Scientist: The target is a DUF6957 domain-containing protein, possibly just one domain of it. The site spans helices, strands and loops, and the binder is a nanobody.

The target sequence is: MASVQEPDFMKGPRTPLEGLTGTSEARALAVERFPKKPYCLVRDWTIFRIEVTRDELFKCHAAGQLPMILFAHNVAEDSQGRFERGDWARSSMCTGFHDGVAFETRNTVYVLIGPGHEQLASLKDVFSLF

The starting nanobody is: DVQLVESGGGLVQPGGSLRLSCAASGFTLNDYTFGWFRQAPGKEREFIGAIEWEYGIPYYAVSEKGRFTISRDNSKNTLYLQMNSLRPEDTAVYYCAAVDPEGRPGLISAYDYWGQGTLVTVSS

Structure prediction before any mutation:
Amino acid sequence: MASVQEPDFMKGPRTPLEGLTGTSEARALAVERFPKKPYCLVRDWTIFRIEVTRDELFKCHAAGQLPMILFAHNVAEDSQGRFERGDWARSSMCTGFHDGVAFETRNTVYVLIGPGHEQLASLKDVFSLF
Amino acid sequence: DVQLVESGGGLVQPGGSLRLSCAASGFTLNDYTFGWFRQAPGKEREFIGAIEWEYGIPYYAVSEKGRFTISRDNSKNTLYLQMNSLRPEDTAVYYCAAVDPEGRPGLISAYDYWGQGTLVTVSS
């Protein structure tokens, strides 16, 4: 009931990825590796690699970011209560992606649980998920 | 302290256009998404659309039929709502608001900061 209906752009080519095994492991990683940062544990996730021009990539890197945005159909736990359990979430722009399982933004570390995907998308398409 | 101030409201005839402005002060603008909302008399406040400030990409509620455009001007710290082909049903108080981009920008309860609103009346 809380999931977003999948728009047409998400139906394109995807590369399967795998996160951590379960919630307890994910929470432990967040608390141990990012003790001062809000965390969000997520399932059923997609990393959008953002299609960027050279100039856009330069701007992104100058801001300390990578052209990647996370979308998750299922929040398992949010340390600040920003999302209810079972809600979907869309991150802001990535500032670091650690060990293939910790997706960091300026204000949050998202820890990825279970299977997910990555795919290309435009920034406009990804921001349409709201 | 942060502040959002809307302006540009007024009386306009059906079929007309208005541009609303929202001056933002005290914000680190690139850390925020800015939304436009409206509230018609006797109705719930509704989401129109939003813009992520850093990248300048606007997005709109499905119910909007392409008549409204959101933009921003970095040099003036100002967010805009361009409204065209106005109808009497567009009569409302229009609000701008700001949220952390880790929020859900279509969800009114996510927004932390609000302007006081500007009245738009569409009438003959």

Colleague: Numbering runs sequentially along each chain, without an antibody scheme. All structures and binding changes here are computer predictions, not measurements. Each variant is built on the best design so far, the incumbent, and compared with it.

Scientist: In the binder's CDR2 loop, Glu52 rests against target Phe127. What does p.Glu52Asp do?

Colleague: It is computed to be favorable and becomes the incumbent. Asp52 still touches Phe127. Binder Gly103 gains a backbone-to-backbone hydrogen bond with target Arg90, while target Lys59 loses both its bond to binder Glu54's backbone and its proximity to the like-charged binder Arg72. The shorter acid may let the loops settle better.

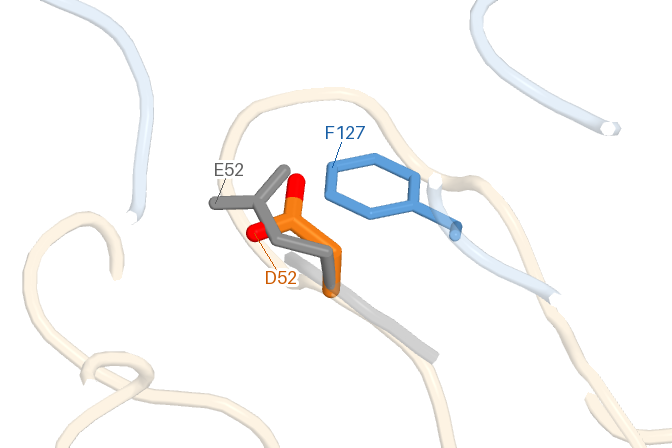
Close-up of p.Glu52Asp beside target Phe127, with the old side chain gray, the new one orange and target residues blue. In every panel, a dashed line is a polar contact in that particular model; a bond that most other predictions lack is treated as absent in the text.

Scientist: Tyr55, also in CDR2, hydrogen-bonds to target Gln65 and lies against Met93 and Leu123. How does p.Tyr55Met fare?

Colleague: That mutation is computed to be strongly unfavorable, and no reliable binding arrangement emerges. Methionine is hydrophobic, but probably cannot stand in for a flat ring with a hydrogen-bonding hydroxyl.

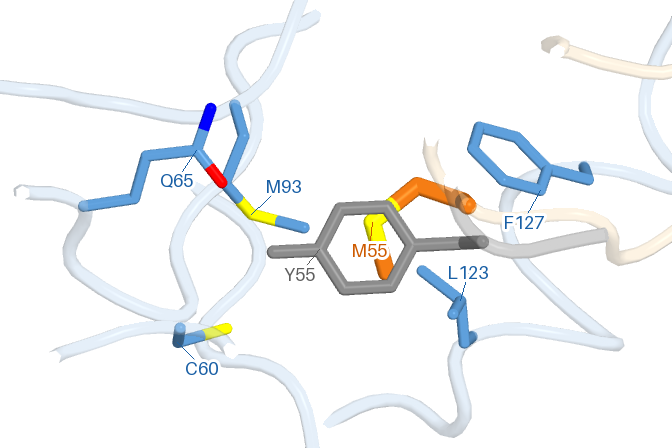
Binder p.Tyr55Met among target Gln65, Met93, Leu123 and Phe127.

Scientist: And p.Tyr55Gly, at the same tyrosine?

Colleague: It too is computed to be strongly unfavorable, leaving the nanobody's placement uncertain. Glycine has no side chain to fill the space and may also loosen the loop.

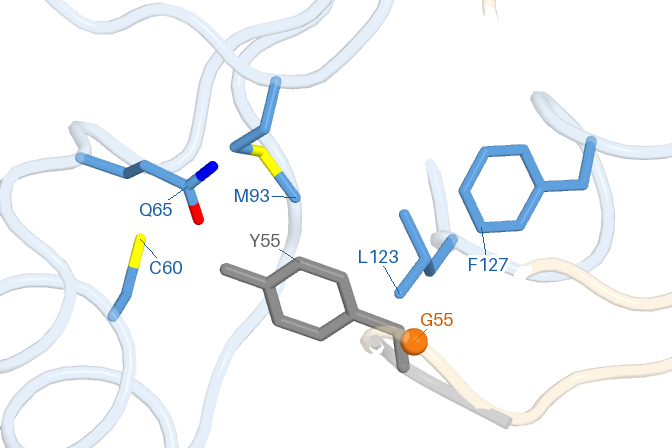
Binder p.Tyr55Gly, laid onto the incumbent's pose, near target Gln65, Met93 and Leu123.

Scientist: In CDR3, Gly103 has that backbone bond to target Arg90, and Pro105 sits against target Phe130. What about p.Gly103Leu + p.Pro105Ala?

Colleague: The pair is computed to be favorable, and both join Asp52 in the incumbent. Leu103 trades the backbone bond for contact with target Arg82 and Phe83, while Ala105 only grazes Phe130. Binder Arg72 is again near target Lys59. The leucine's nonpolar contacts may outweigh the losses, but neither mutation can be credited alone.

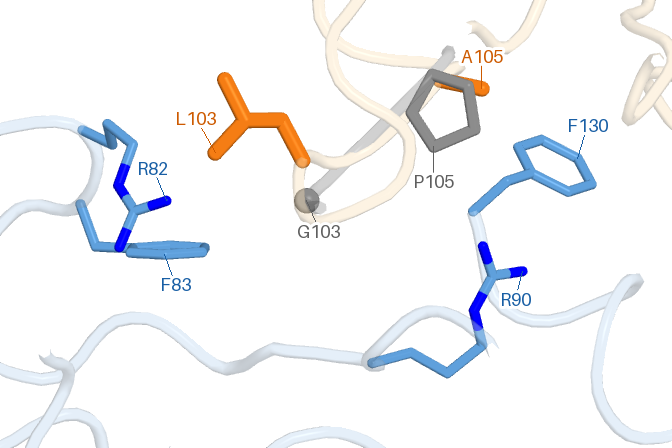
Binder p.Gly103Leu + p.Pro105Ala with target Arg82, Phe83, Arg90 and Phe130.

Scientist: Binder Asp52 touches target Phe127, and CDR3's Gly106 just brushes target Phe130. What comes of p.Asp52Val + p.Gly106Met?

Colleague: This variant is computed to be unfavorable and is dropped. Val52 keeps the Phe127 contact and Met106 settles against Phe130. Binder Tyr55 also reaches Phe127, and binder Glu102 adds target Ser91 and Thr108 as partners. These gains don't explain the result, and either mutation could be responsible.

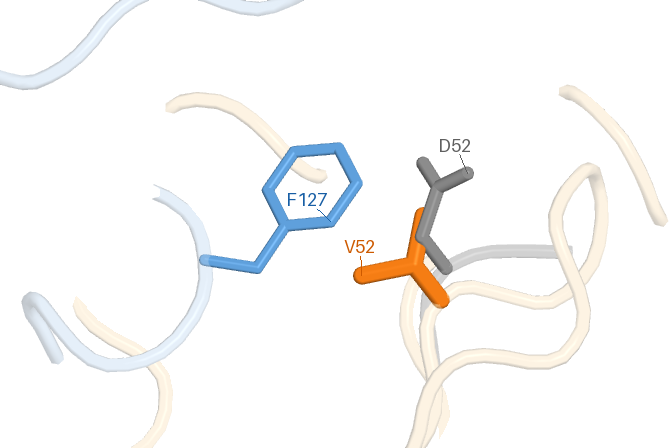
Binder p.Asp52Val next to target Phe127.

Scientist: The incumbent's Arg104, in CDR3, lies along target Trp88 and Phe130. What happens with p.Arg104Tyr?

Colleague: The swap is computed to be strongly unfavorable. Tyrosine touches the same aromatic residues, but target Ser92 loses its contact with binder Pro101 and its backbone hydrogen bond to binder Glu102, although Glu102 picks up target Ser91 and Thr108. A rigid ring in place of flexible arginine may displace the neighboring stretch of loop.

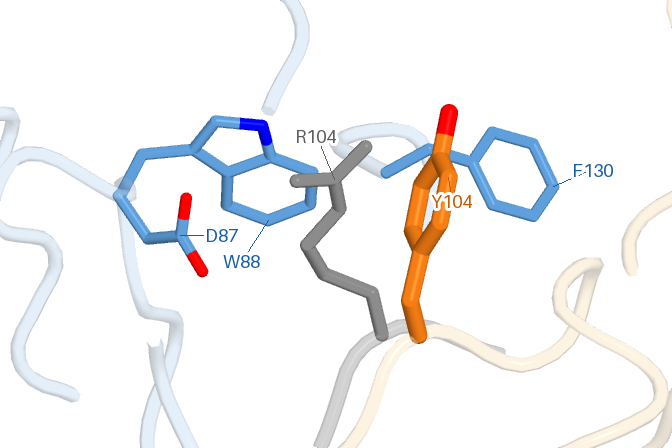
Binder p.Arg104Tyr with target Asp87, Trp88 and Phe130.

Scientist: CDR3's Glu102 hydrogen-bonds to the target at Thr105, Tyr110 and both the backbone and side chain of Ser92, and touches Asn107. How about p.Glu102His?

Colleague: Histidine there is computed to be strongly unfavorable. It bonds to target Asp78 and Tyr110 and meets Cys40 and Phe83, but gives up Ser92 and Thr105. Binder Asp100 also loses its bond to target Asn107. This cluster of hydrogen-bond donors probably suits a carboxylate better.

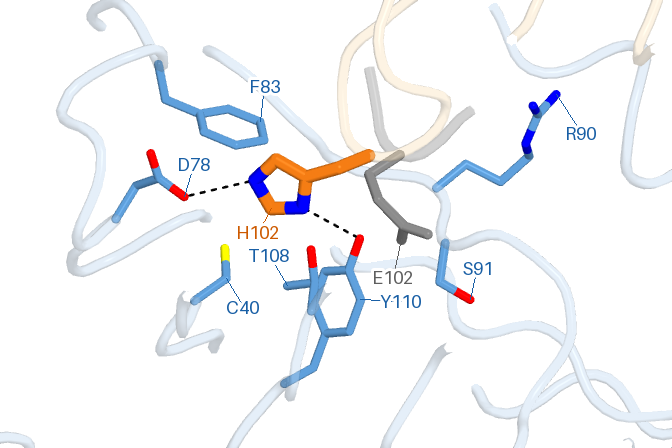
Binder p.Glu102His among target Cys40, Asp78, Phe83 and Tyr110.

Scientist: Binder Tyr55 still contacts target Gln65, Met93 and Leu123. What does p.Tyr55Lys give?

Colleague: It is computed to be strongly unfavorable, with no dependable pose from which to read contacts. Lysine lacks the ring and would presumably bring a charge into a largely nonpolar spot.

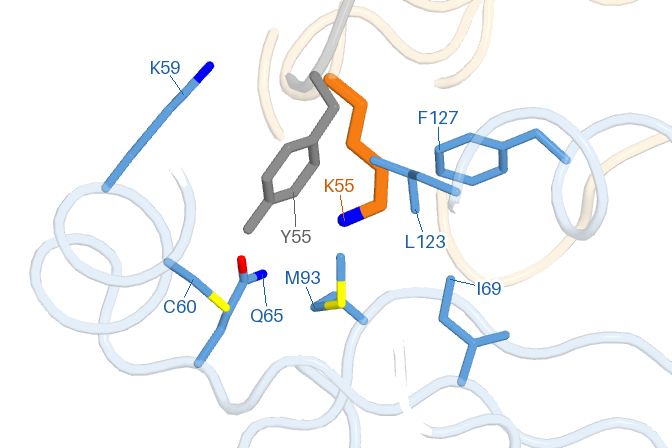
Binder p.Tyr55Lys, laid onto the incumbent's pose, near target Lys59, Gln65, Met93 and Leu123.

Scientist: And p.Tyr55Ala, facing those same partners?

Colleague: Alanine is likewise computed to be strongly unfavorable, and the binding geometry is unresolved. Small, flexible and charged replacements all fall short, which suggests that tyrosine's ring, its hydroxyl or both matter here.

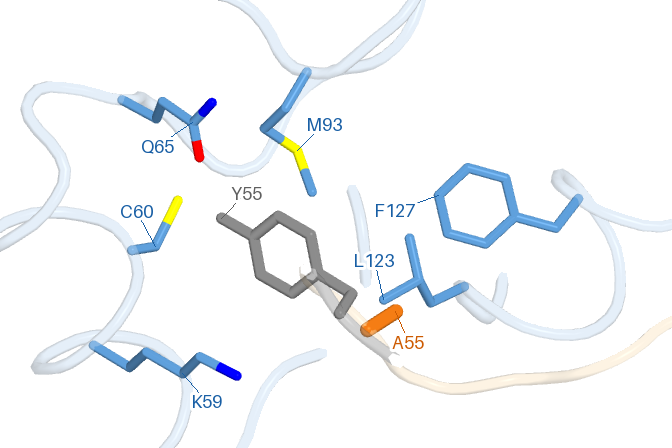
Binder p.Tyr55Ala, laid onto the incumbent's pose, near target Gln65, Met93 and Leu123.

Scientist: CDR2's Tyr59 leans on target Phe127 and Phe130, and binder Arg104 on target Trp88 and Phe130. How does p.Tyr59Leu + p.Arg104His compare?

Colleague: The combination is computed to be unfavorable, so neither is kept. Leu59 retains only Phe130. His104 touches Trp88 and hydrogen-bonds to its backbone, but leaves Phe130. Thinner coverage of the phenylalanines may be the cost, though the mutations' effects can't be separated.

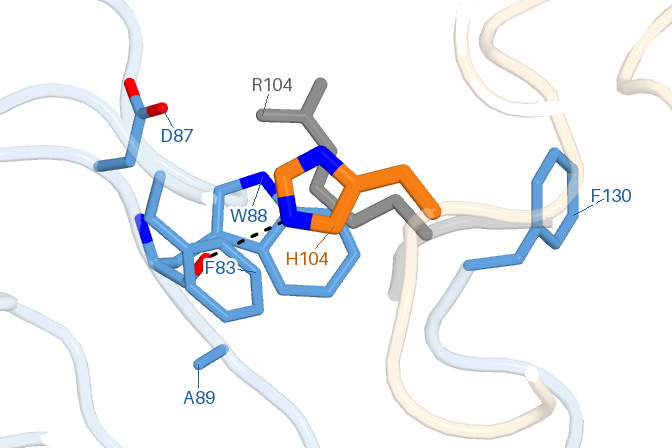
Binder p.Arg104His with target Phe83, Asp87, Trp88 and Phe130.

Scientist: In the present incumbent, CDR2's Glu54 forms a salt bridge with target Arg106, hydrogen-bonds to Gln65, and bonds through its own backbone to Lys59. What of p.Glu54Ser?

Colleague: That change is computed to be unfavorable. Ser54 finds no lasting partner, and binder Leu103 loses touch with target Arg82. Serine is uncharged and probably too short to replace the glutamate's interactions.

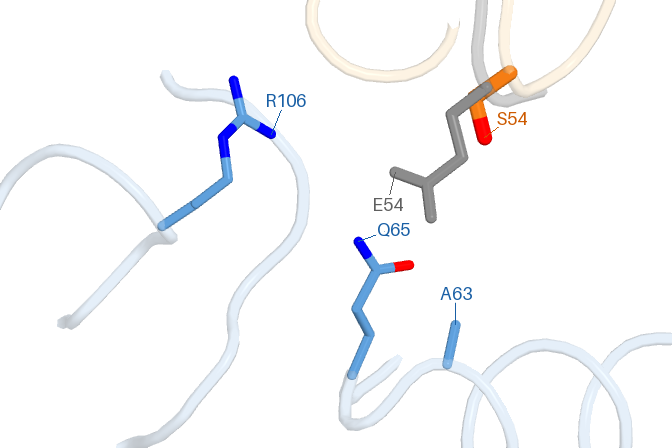
Binder p.Glu54Ser near target Ala63, Gln65 and Arg106.

Scientist: Back at binder Glu102, bonded to target Ser92, Thr105 and Tyr110, what does p.Glu102Met do?

Colleague: It is computed to be strongly unfavorable, and the nanobody cannot be placed with confidence. Methionine has a similar reach, so the likely problem is losing the carboxylate that accepts those hydrogen bonds.

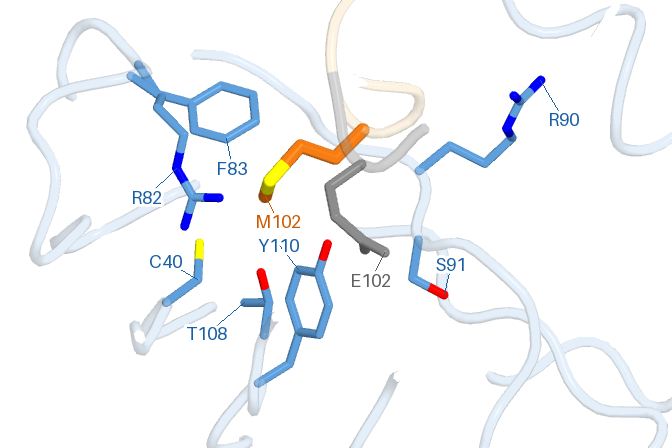
Binder p.Glu102Met among target Phe83, Arg90, Ser91, Thr108 and Tyr110.

Scientist: And p.Glu102Asp, within that same network?

Colleague: Aspartate is computed to be favorable and enters the incumbent. It keeps the hydrogen bonds to target Ser92, Thr105 and Tyr110 and adds one to Thr108, though it packs less against Ser92 and Asn107. Binder Asp100 now nestles against Asn107, and binder Arg72 is clear of target Lys59. The same charge on a shorter, less flexible arm seems to fit this polar pocket better.

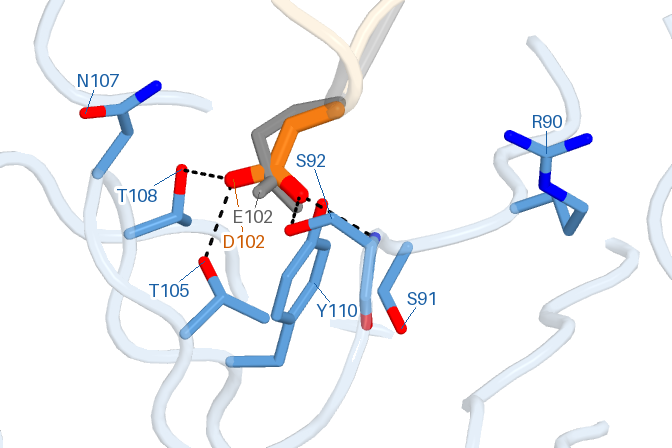
Binder p.Glu102Asp among target Ser92, Thr105, Asn107, Thr108 and Tyr110.

Scientist: CDR3's Asp100 both touches target Asn107 and hydrogen-bonds to it. How does p.Asp100Met turn out?

Colleague: The variant is computed to be unfavorable. Met100 keeps the contact without the bond. Binder Asp102 loses its bond to target Thr108, and the backbone of binder Asn30 loses one to target Arg106. New contacts elsewhere, including binder Ile57 with target Lys124, apparently don't repay those polar losses.

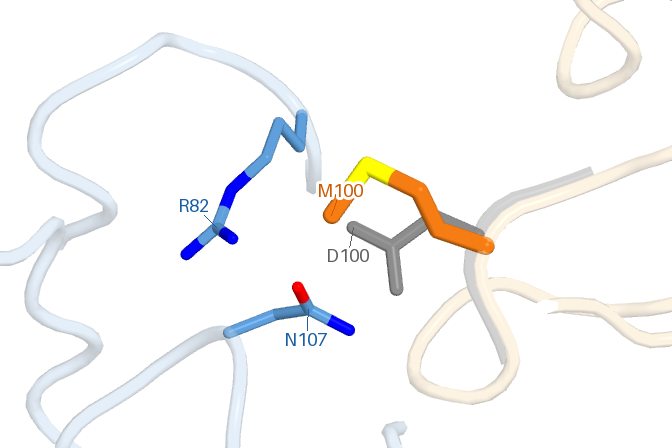
Binder p.Asp100Met near target Arg82 and Asn107.

Scientist: Binder Asp52 meets target Phe127, while binder Asp102 bonds to target Ser92, Thr105, Thr108 and Tyr110. What about p.Asp52Gly + p.Asp102Ser?

Colleague: Together they are computed to be strongly unfavorable, with no trustworthy pose. Losing the carboxylate at 102 would fit the histidine and methionine results, but glycine at 52 may contribute too.

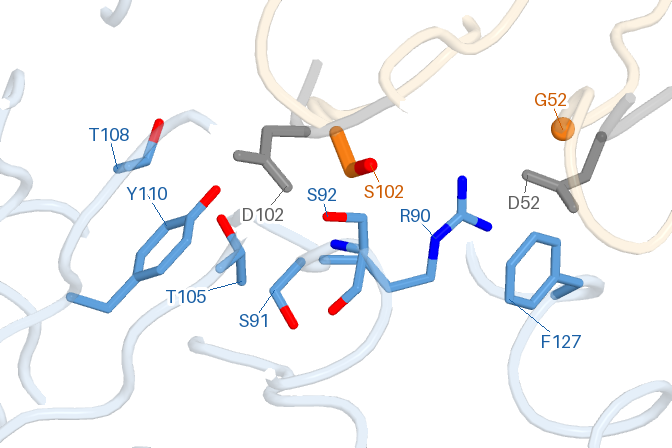
Binder p.Asp52Gly + p.Asp102Ser with target Ser92, Thr105, Thr108, Tyr110 and Phe127.

Scientist: In CDR1, Asp31 makes a salt bridge with target Arg106. What follows from p.Asp31Ser?

Colleague: It is computed to be roughly neutral, and the incumbent stays. Ser31 only skims target Arg106 and Asn107. The bridge seems dispensable, perhaps because binder Glu54 also pairs with Arg106.

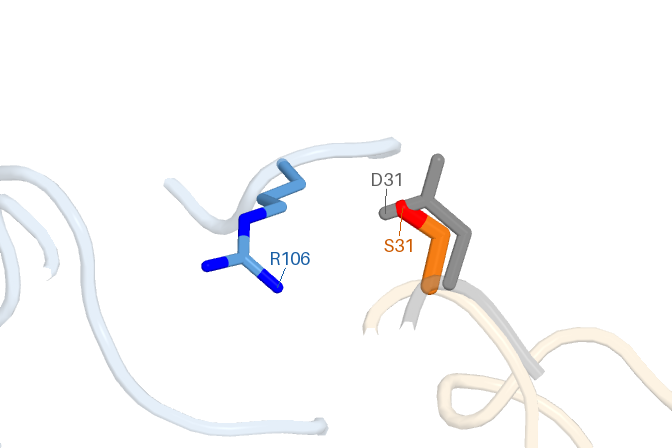
Binder p.Asp31Ser beside target Arg106.

Scientist: Which design comes out best overall?

Colleague: The one carrying p.Glu52Asp + p.Glu102Asp + p.Gly103Leu + p.Pro105Ala. Relative to the start it is computed to be strongly favorable, and its interface is predicted with confidence.

Its sequence is: DVQLVESGGGLVQPGGSLRLSCAASGFTLNDYTFGWFRQAPGKEREFIGAIDWEYGIPYYAVSEKGRFTISRDNSKNTLYLQMNSLRPEDTAVYYCAAVDPDLRAGLISAYDYWGQGTLVTVSS

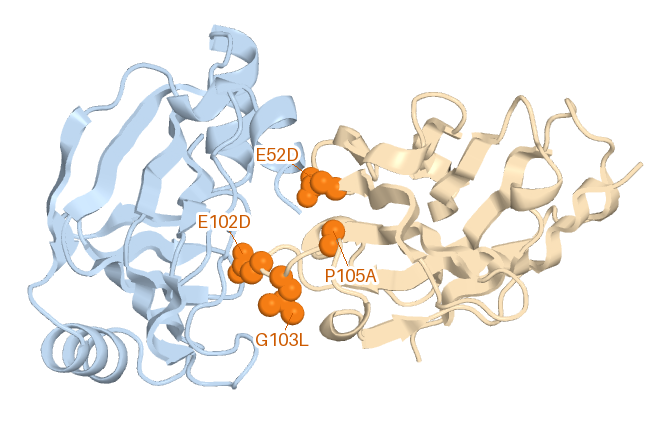
The whole final complex, with the target pale blue, the binder pale orange and side chains that differ from the start as orange spheres.

Scientist: So what does this target want from a binder?

Colleague: The predictions favor two anchors on the binder. One is Tyr55, with its ring against target Met93 and Leu123 and a hydrogen bond to Gln65. The other is a carboxylate at 102, preferably aspartate, among target Ser92, Thr105, Thr108 and Tyr110.

Around them, the predictions favor binder Glu54 for target Arg106 and Gln65, and binder Asp100 for target Asn107, while the charge at binder position 31 looks optional. Target Phe127 and Phe130 are covered by binder Phe47, Ile57, Tyr59 and Asp52, which is preferred to glutamate. Binder Leu103, favored in company with Ala105, lies against target Arg82 and Phe83, and flexible binder Arg104 lies along target Trp88.

They argue against replacing Tyr55 with a small or nonaromatic residue, removing the acids at 54, 100 or 102, or putting tyrosine at 104. Extra contacts alone don't ensure better predicted binding, especially when they displace existing hydrogen bonds.